A minibinder and its variants against a stress-response A/B barrel protein

The surface covered by this 88-residue minibinder was a largely helical face of a stress-response A/B barrel domain-containing protein from Robinsoniella. The binder laid its strands across the helices, and its C-terminal tail reached toward the target's own strands. The structures and binding effects described here all came from computation, and none was measured.

Target sequence: MVKHILFWALKPEKKQDAEEIVTELNRKFQNMQPQIKGLLKAEVGANYNGGEFDFALYTEFVDRVSEIAYQGHPEHVKIKEYIKAITVGKVCVDYEC

Starting binder sequence: GVKRFVLGAGNEETELTDAEAEEQMAIFGISVDDALRILGVSIDDTEIAFLYDKETDTHTAVIAANGRRELAIIDSNGEIEIVDRSSA

This is the structural model for those sequences.
């Protein structure tokens, strides 16, 4: 199993809309998840404790090549471009378990 | 290391033999070799996901290597994009 976990900071002008943005992102990931073989779980959550990052993506994949396929999948690429347009910072951790 | 190749089509993912992977690579021509060269990796150290979208009749290849954050996406015209897999 592979876990692919990201945290993002929203652009300053987007922070007041964080709850709406996260709800919409989570809906997009929920709709996409059954279209991608080997994407076992996807969820987007807002950071309720403050700090540097405003929201997180948590994903689980059956193996490494499934995460690689996800990176090139057309439905994921659409969501990635949306996130890029509204964020200024991110960190990412990938690990096997 | 061990190389791995899969074909994703619709909700299906199939592990490919070397011969089946060569058939998929032929769709992209020399773009696979160019992508390996750009990434600075050997095919023996890579994982490749071949994607087929039935609705648009399009092919994509995604090439990655262990320990590399960058990967290559090849479209059905053989155009190569280098992306950072930490972008989403």
């Amino acid at each position: 199993m592979v876990k692919h976990i990201l945290f993002w900071a929203l652009k300053p002008e987007k922070k007041q809309d964080a709850e709406e943005i996260v709800t919409e992102l989570n809906r997009k990931f929920q709709n996409m998840q059954p279209q991608i073989k080997g994407l076992l779980k996807a969820e987007v959550g807002a950071n309720y404790n403050g700090g540097e990052f405003d929201f997180a993506l948590y994903t689980e994949f059956v193996d490494r090549v499934s995460e690689i396929a996800y990176q090139g999948h057309p439905e994921h690429v659409k969501i990635k471009e949306y996130i890029k347009a509204i964020t200024v910072g991110k960190v990412c951790v990938d690990y096997e378990c | 290391g061990v190389k791995r190749f899969v074909l994703g089509a619709g909700n299906e993912e199939t592990e490919l033999t070397d011969a089946e992977a060569e058939e998929q690579m032929a769709i992209f021509g020399i773009s696979v070799d160019d992508a390996l060269r750009i990434l600075g990796v050997s095919i023996d150290d890579t994982e490749i996901a071949f994607l087929y979208d039935k609705e648009t009749d399009t092919h994509t290849a995604v090439i990655a290597a262990n320990g590399r954050r960058e990967l290559a996406i090849i479209d059905s015209n053989g155009e190569i994009e280098i992306v950072d897999r930490s972008s989403a």

At the start, the binder's Val6, Ala49, Leu51, Val62, Ala64, Leu71 and Ile73 covered the target's Val65, Ile68, Ala69, Gln71 and Gly72. Each mutant was made from, and compared with, the best design up to that point, which I call the reference.

Changing serine 87 to aspartate was expected to make binding tighter. The serine, in the binder's tail, rested against target Lys80. Aspartate kept that contact and added a salt bridge to target Lys90, so a negative charge seemed to suit this lysine-rich patch. This mutant became the reference.

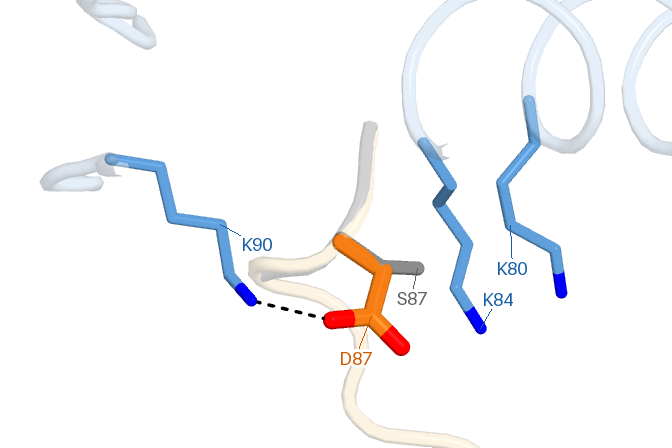
Serine 87 (gray) to aspartate (orange), with target Lys80, Lys84 and Lys90 in blue. Throughout, dashed lines are the polar contacts of just the one model drawn; the text counts only contacts that most of the models share.

Glutamate 12 to aspartate was likely neutral for binding, relative to the reference. Either acid, on the binder's second strand, only grazed target Lys37, so shortening the side chain probably had little to disturb. The edit was not kept.

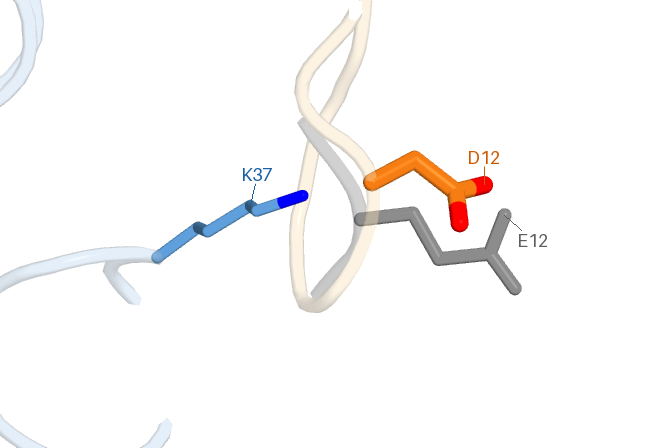
Glutamate 12 to aspartate, beside target Lys37.

For valine 6 to phenylalanine together with aspartate 87 to tyrosine, the computed result was weaker binding. On the first strand, phenylalanine met target Val65 as valine had. Tyrosine lay against target Lys80, Lys84 and Lys90 but gave up the salt bridge. Binder Asp84 paired with that Lys90 instead, while binder Arg4 lost its bridge to target Asp63. Removing the charge at 87 was a plausible cost, but the edits were not separated, and both were dropped.

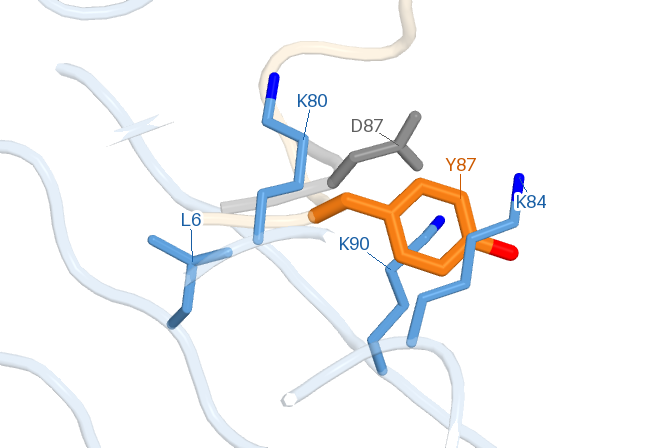
Aspartate 87 to tyrosine, with target Leu6, Lys80, Lys84 and Lys90.

Changing isoleucine 73 to tyrosine was predicted to weaken binding. The isoleucine, on the fifth strand, sat over target Gly72, where the absence of a side chain allows a close approach. A large ring may not have fitted there, although the mutant could not be placed reliably on the target, so that remained a guess. Isoleucine stayed.

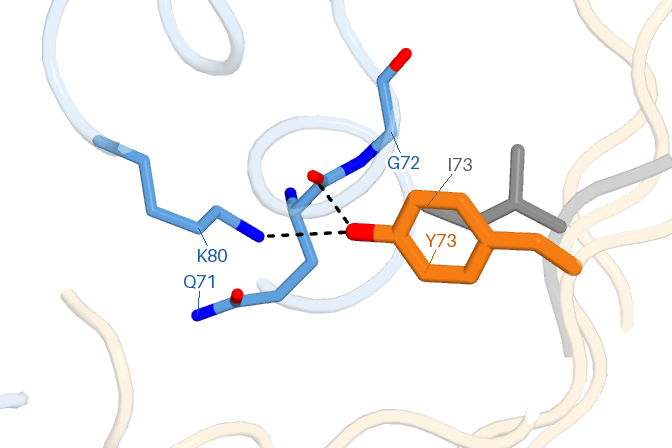
Isoleucine 73 to tyrosine, with target Gln71, Gly72 and Lys80.

Glycine 8 to phenylalanine was predicted to be highly beneficial for binding. The glycine, on the first strand, had made no consistent contact. The ring reached target Lys37, Val65 and Ala69, and binder Ala49 now also met target Ile68. The likely explanation was that phenylalanine filled a gap and buried nonpolar surface beside the existing interface. This mutant, still carrying Asp87, became the reference.

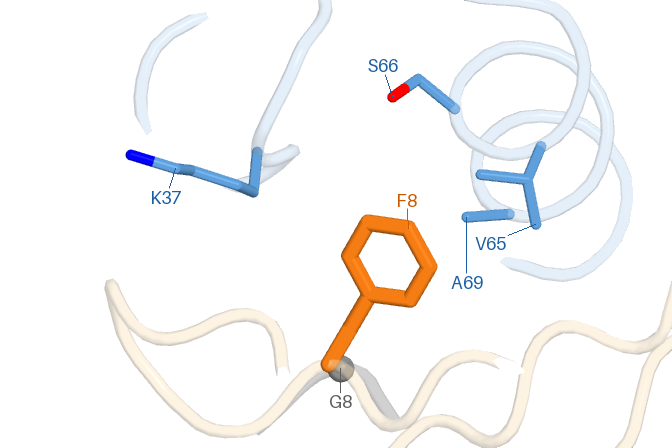
Glycine 8 to phenylalanine, with target Lys37, Val65, Ser66 and Ala69.

Changing alanine 88 to leucine was expected to loosen binding. This terminal alanine touched target Lys80 and hydrogen-bonded through its backbone to target His4, Tyr70 and His76. Leucine retained those interactions, added a backbone bond to target Gln71, and packed against target Trp8, His76, Ile79 and Ile83. These richer contacts did not explain the loss, and alanine was retained.

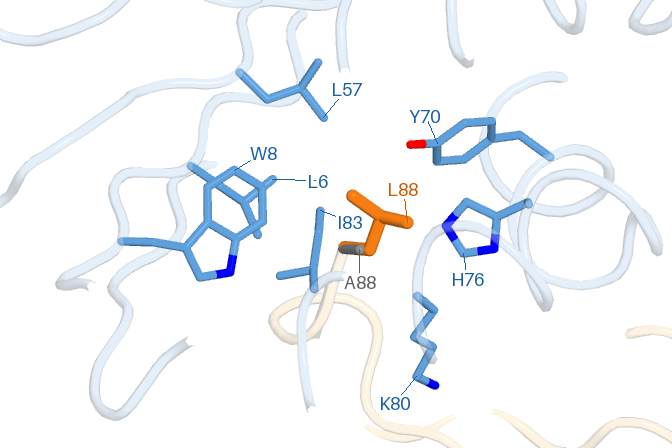
Alanine 88 to leucine, among target residues including Trp8, Tyr70, His76, Lys80 and Ile83.

Arginine 4 to tyrosine was modelled as neutral for binding. This binder loop position traded a salt bridge with target Asp63 for packing against target Val65. The two interactions may have been of similar worth, or neither mattered much. The reference stood.

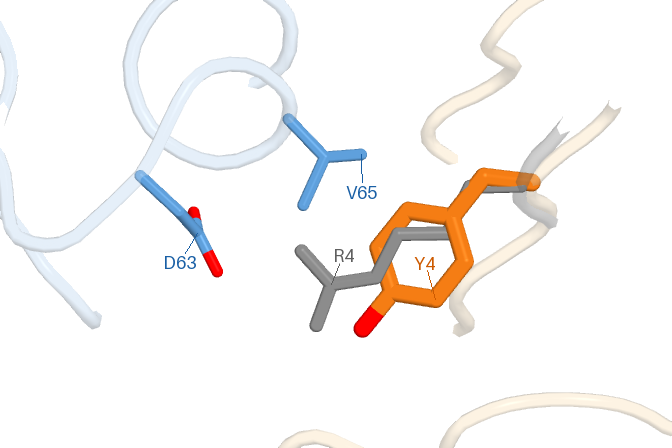
Arginine 4 to tyrosine, with target Asp63 and Val65.

For valine 83 to isoleucine, computed binding was essentially unaltered. The valine, on the sixth strand, just brushed target Lys80, whereas isoleucine leaned on target Gln71. One extra methylene against a polar side chain apparently offered little, and the edit was left behind.

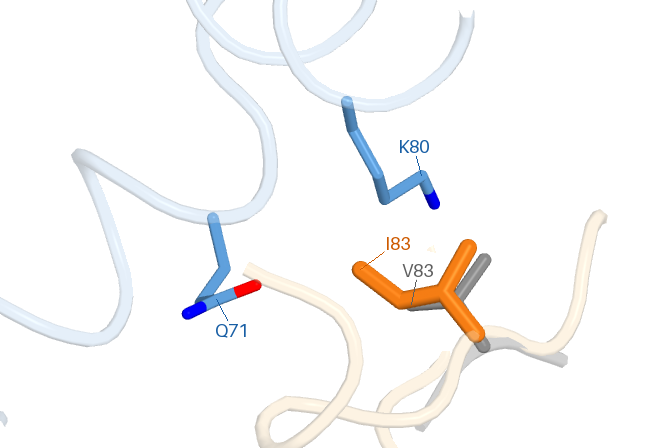
Valine 83 to isoleucine, with target Gln71 and Lys80.

Combining asparagine 11 to aspartate with alanine 64 to isoleucine was predicted to make binding much weaker. Binder position 11, in a loop, made only glancing contact with target Lys37 either way. On the fourth strand, isoleucine met target Ile68 as alanine had, but binder Ala49 lost its contact with that residue. The branched side chain may have propped the surfaces apart, though the aspartate could not be cleared of blame. Neither edit was kept.

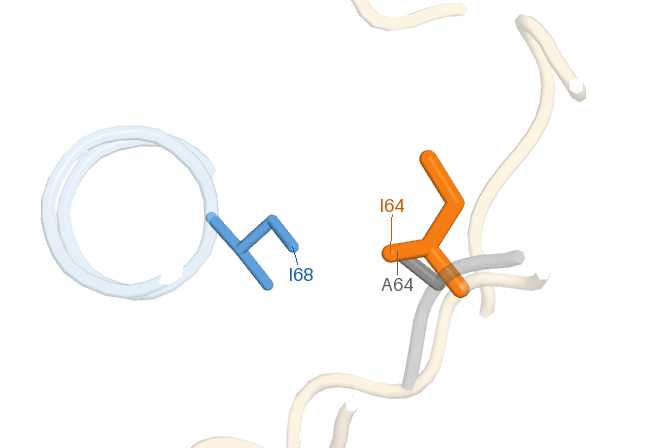
Alanine 64 to isoleucine, opposite target Ile68.

Leucine 51 to arginine was predicted to be strongly detrimental to binding. From the third strand, leucine had covered target Ala69 and Gly72. Arginine found no lasting contact, and the binder sat differently on the target. Those small residues offered nothing to compensate a buried charge, which probably explained the shift. Leucine stayed.

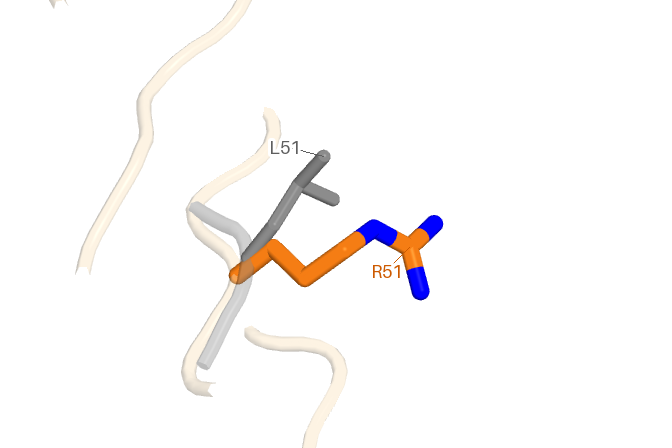
Leucine 51 to arginine, with the old binder laid onto the new pose and no target residue near enough to draw.

For glutamate 13 to tryptophan with aspartate 84 to arginine, the computation gave far weaker binding. The glutamate, on the second strand, had lain against target Lys37 and near the like charge of target Asp63, while the aspartate, on the sixth, hardly reached target Gln71. No trustworthy arrangement of the mutant complex emerged. Bulk at 13 or a positive charge near the target's lysines could each have hurt, but there were no contacts to judge by. Both edits were discarded.

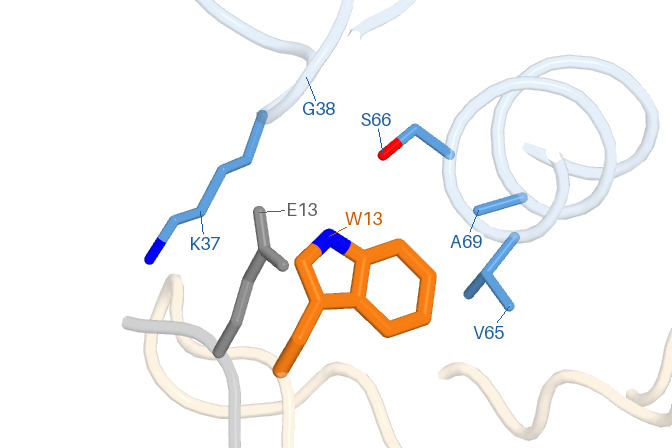
Glutamate 13 to tryptophan, with target Lys37, Gly38, Val65, Ser66 and Ala69.

Changing arginine 85 to aspartate was expected to weaken binding. The arginine, in the tail, formed a salt bridge with target Glu67 and held target Gln71 by both packing and a backbone hydrogen bond. Aspartate paired with target Lys90 instead, and binder Ser86 came off target Cys92. New bridges from binder Arg68 to target Glu67 and Asp94 apparently did not make up the difference. The reference was unchanged.

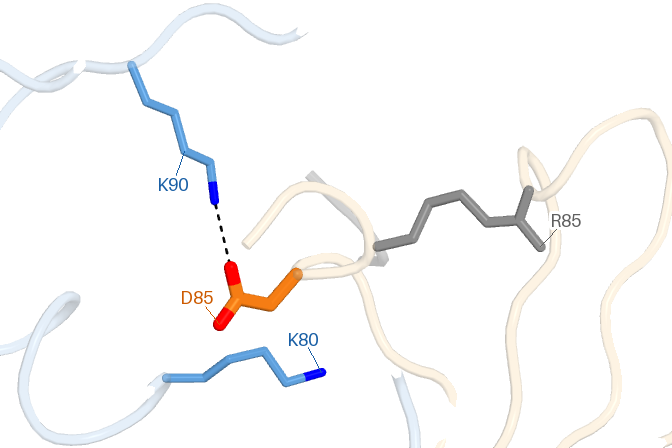
Arginine 85 to aspartate, with the old binder laid onto the new pose, near target Lys80 and Lys90.

Serine 86 to phenylalanine plus alanine 88 to phenylalanine was modelled as very harmful to binding. Binder Phe86 stayed on target Cys92 and gained a backbone bond to target Lys90. Binder Phe88 packed against target Trp8, His76 and Lys80, but its backbone hydrogen bonds were gone. Binder Arg85 and Asp87 also lost some packing, although binder Asn11 gained a backbone bond to target Lys37. The rings together seemed to unseat the tail, and neither was carried forward.

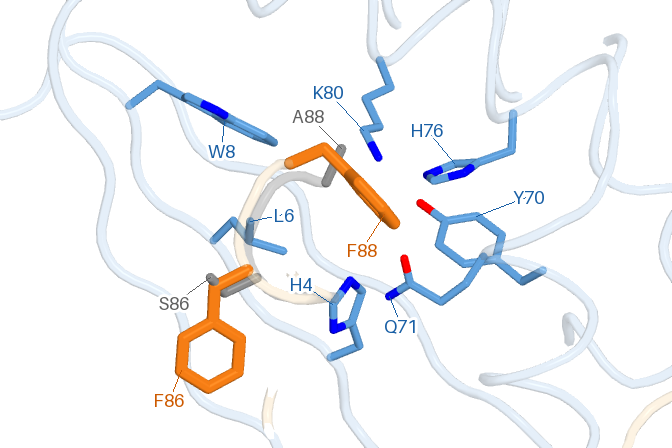
Serine 86 and alanine 88 to phenylalanine, with target residues including His4, Trp8, Tyr70, His76 and Lys80.

For leucine 51 to glutamate, computed binding was far weaker. Glutamate abandoned the packing on target Ala69 and Gly72 and merely skimmed target His73. With both charges having fared badly here, the simplest reading was that this position needed a nonpolar side chain. Leucine was again retained.

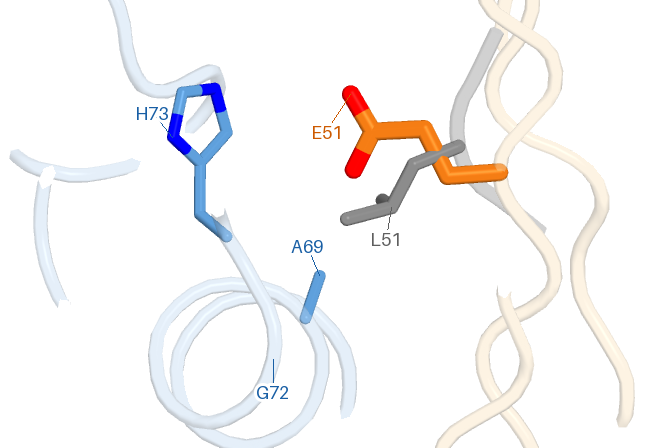
Leucine 51 to glutamate, with target Ala69, Gly72 and His73.

Changing arginine 85 to lysine was expected to make no real difference to binding. Lysine still lay against target Gln71, without the backbone bond, and bridged to target Asp94 in place of Glu67. Elsewhere, binder Lys3 replaced Arg4 as the partner of target Asp63, and binder Glu47 paired with target Arg64. Set beside the aspartate mutant, this suggested that positive charge at 85 mattered more than its exact partner. The reference kept arginine.

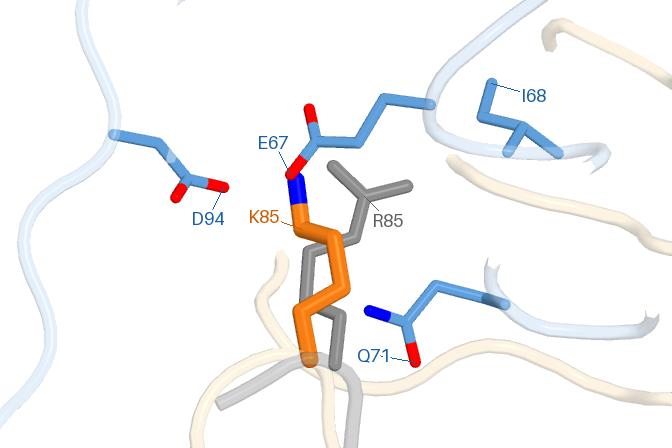
Arginine 85 to lysine, with target Glu67, Ile68, Gln71 and Asp94.

Glutamate 13 to alanine together with asparagine 66 to proline was predicted to benefit binding. Alanine kept the contact with target Lys37 while removing a negative charge near target Asp63. Proline, in a binder loop, gave up a hydrogen bond to target Arg64 and scarcely touched it. Binder Glu47 moved from target Ile68 to Arg64, binder Phe8 gained target Ser66, and binder Lys3 took over Arg4's salt bridge, while binder Asp87 lost its packing against target Lys90. Relief of repulsion or a stiffer loop could have helped, but neither edit was tested alone. Both were kept.

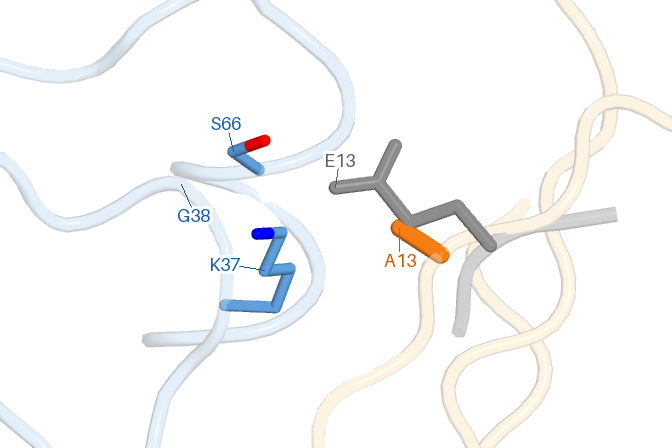
Glutamate 13 to alanine, with target Lys37, Gly38 and Ser66.

That mutant was the best design overall, with far better predicted binding than the start and a confidently modelled interface. It carried glycine 8 to phenylalanine, glutamate 13 to alanine, asparagine 66 to proline and serine 87 to aspartate.

Final binder sequence: GVKRFVLFAGNEATELTDAEAEEQMAIFGISVDDALRILGVSIDDTEIAFLYDKETDTHTAVIAAPGRRELAIIDSNGEIEIVDRSDA

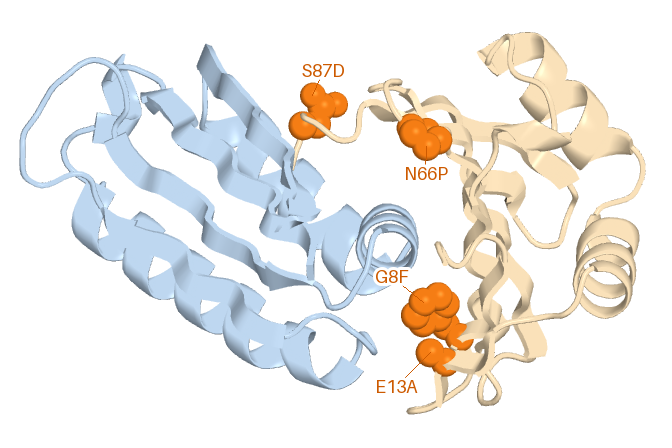
The final complex, with the target in pale blue, the binder in pale orange and the side chains that differ from the start as orange spheres.

The predictions favored a close-fitting nonpolar sheet over the target's Val65, Ile68, Ala69 and Gly72. On the binder, that meant phenylalanine at 8, leucine at 51, and small or aliphatic side chains at 6, 49, 62, 64 and 73. Either charge at 51 was strongly disfavored. Tyrosine at 73 also fared worse, as did isoleucine at 64, though only as part of a pair. Near target Lys37 and Asp63, the preferred design had a small, uncharged residue at binder position 13, accompanied by proline at 66.

In the binder's tail, the predictions favored a positive residue at 85, within reach of target Glu67 or Asp94, and aspartate at 87 among target Lys80, Lys84 and Lys90. At 88 they preferred alanine, its backbone bonded to target His4, Tyr70 and His76. They argued against an acid at 85 and against extra bulk at the terminus, even where that bulk added contacts.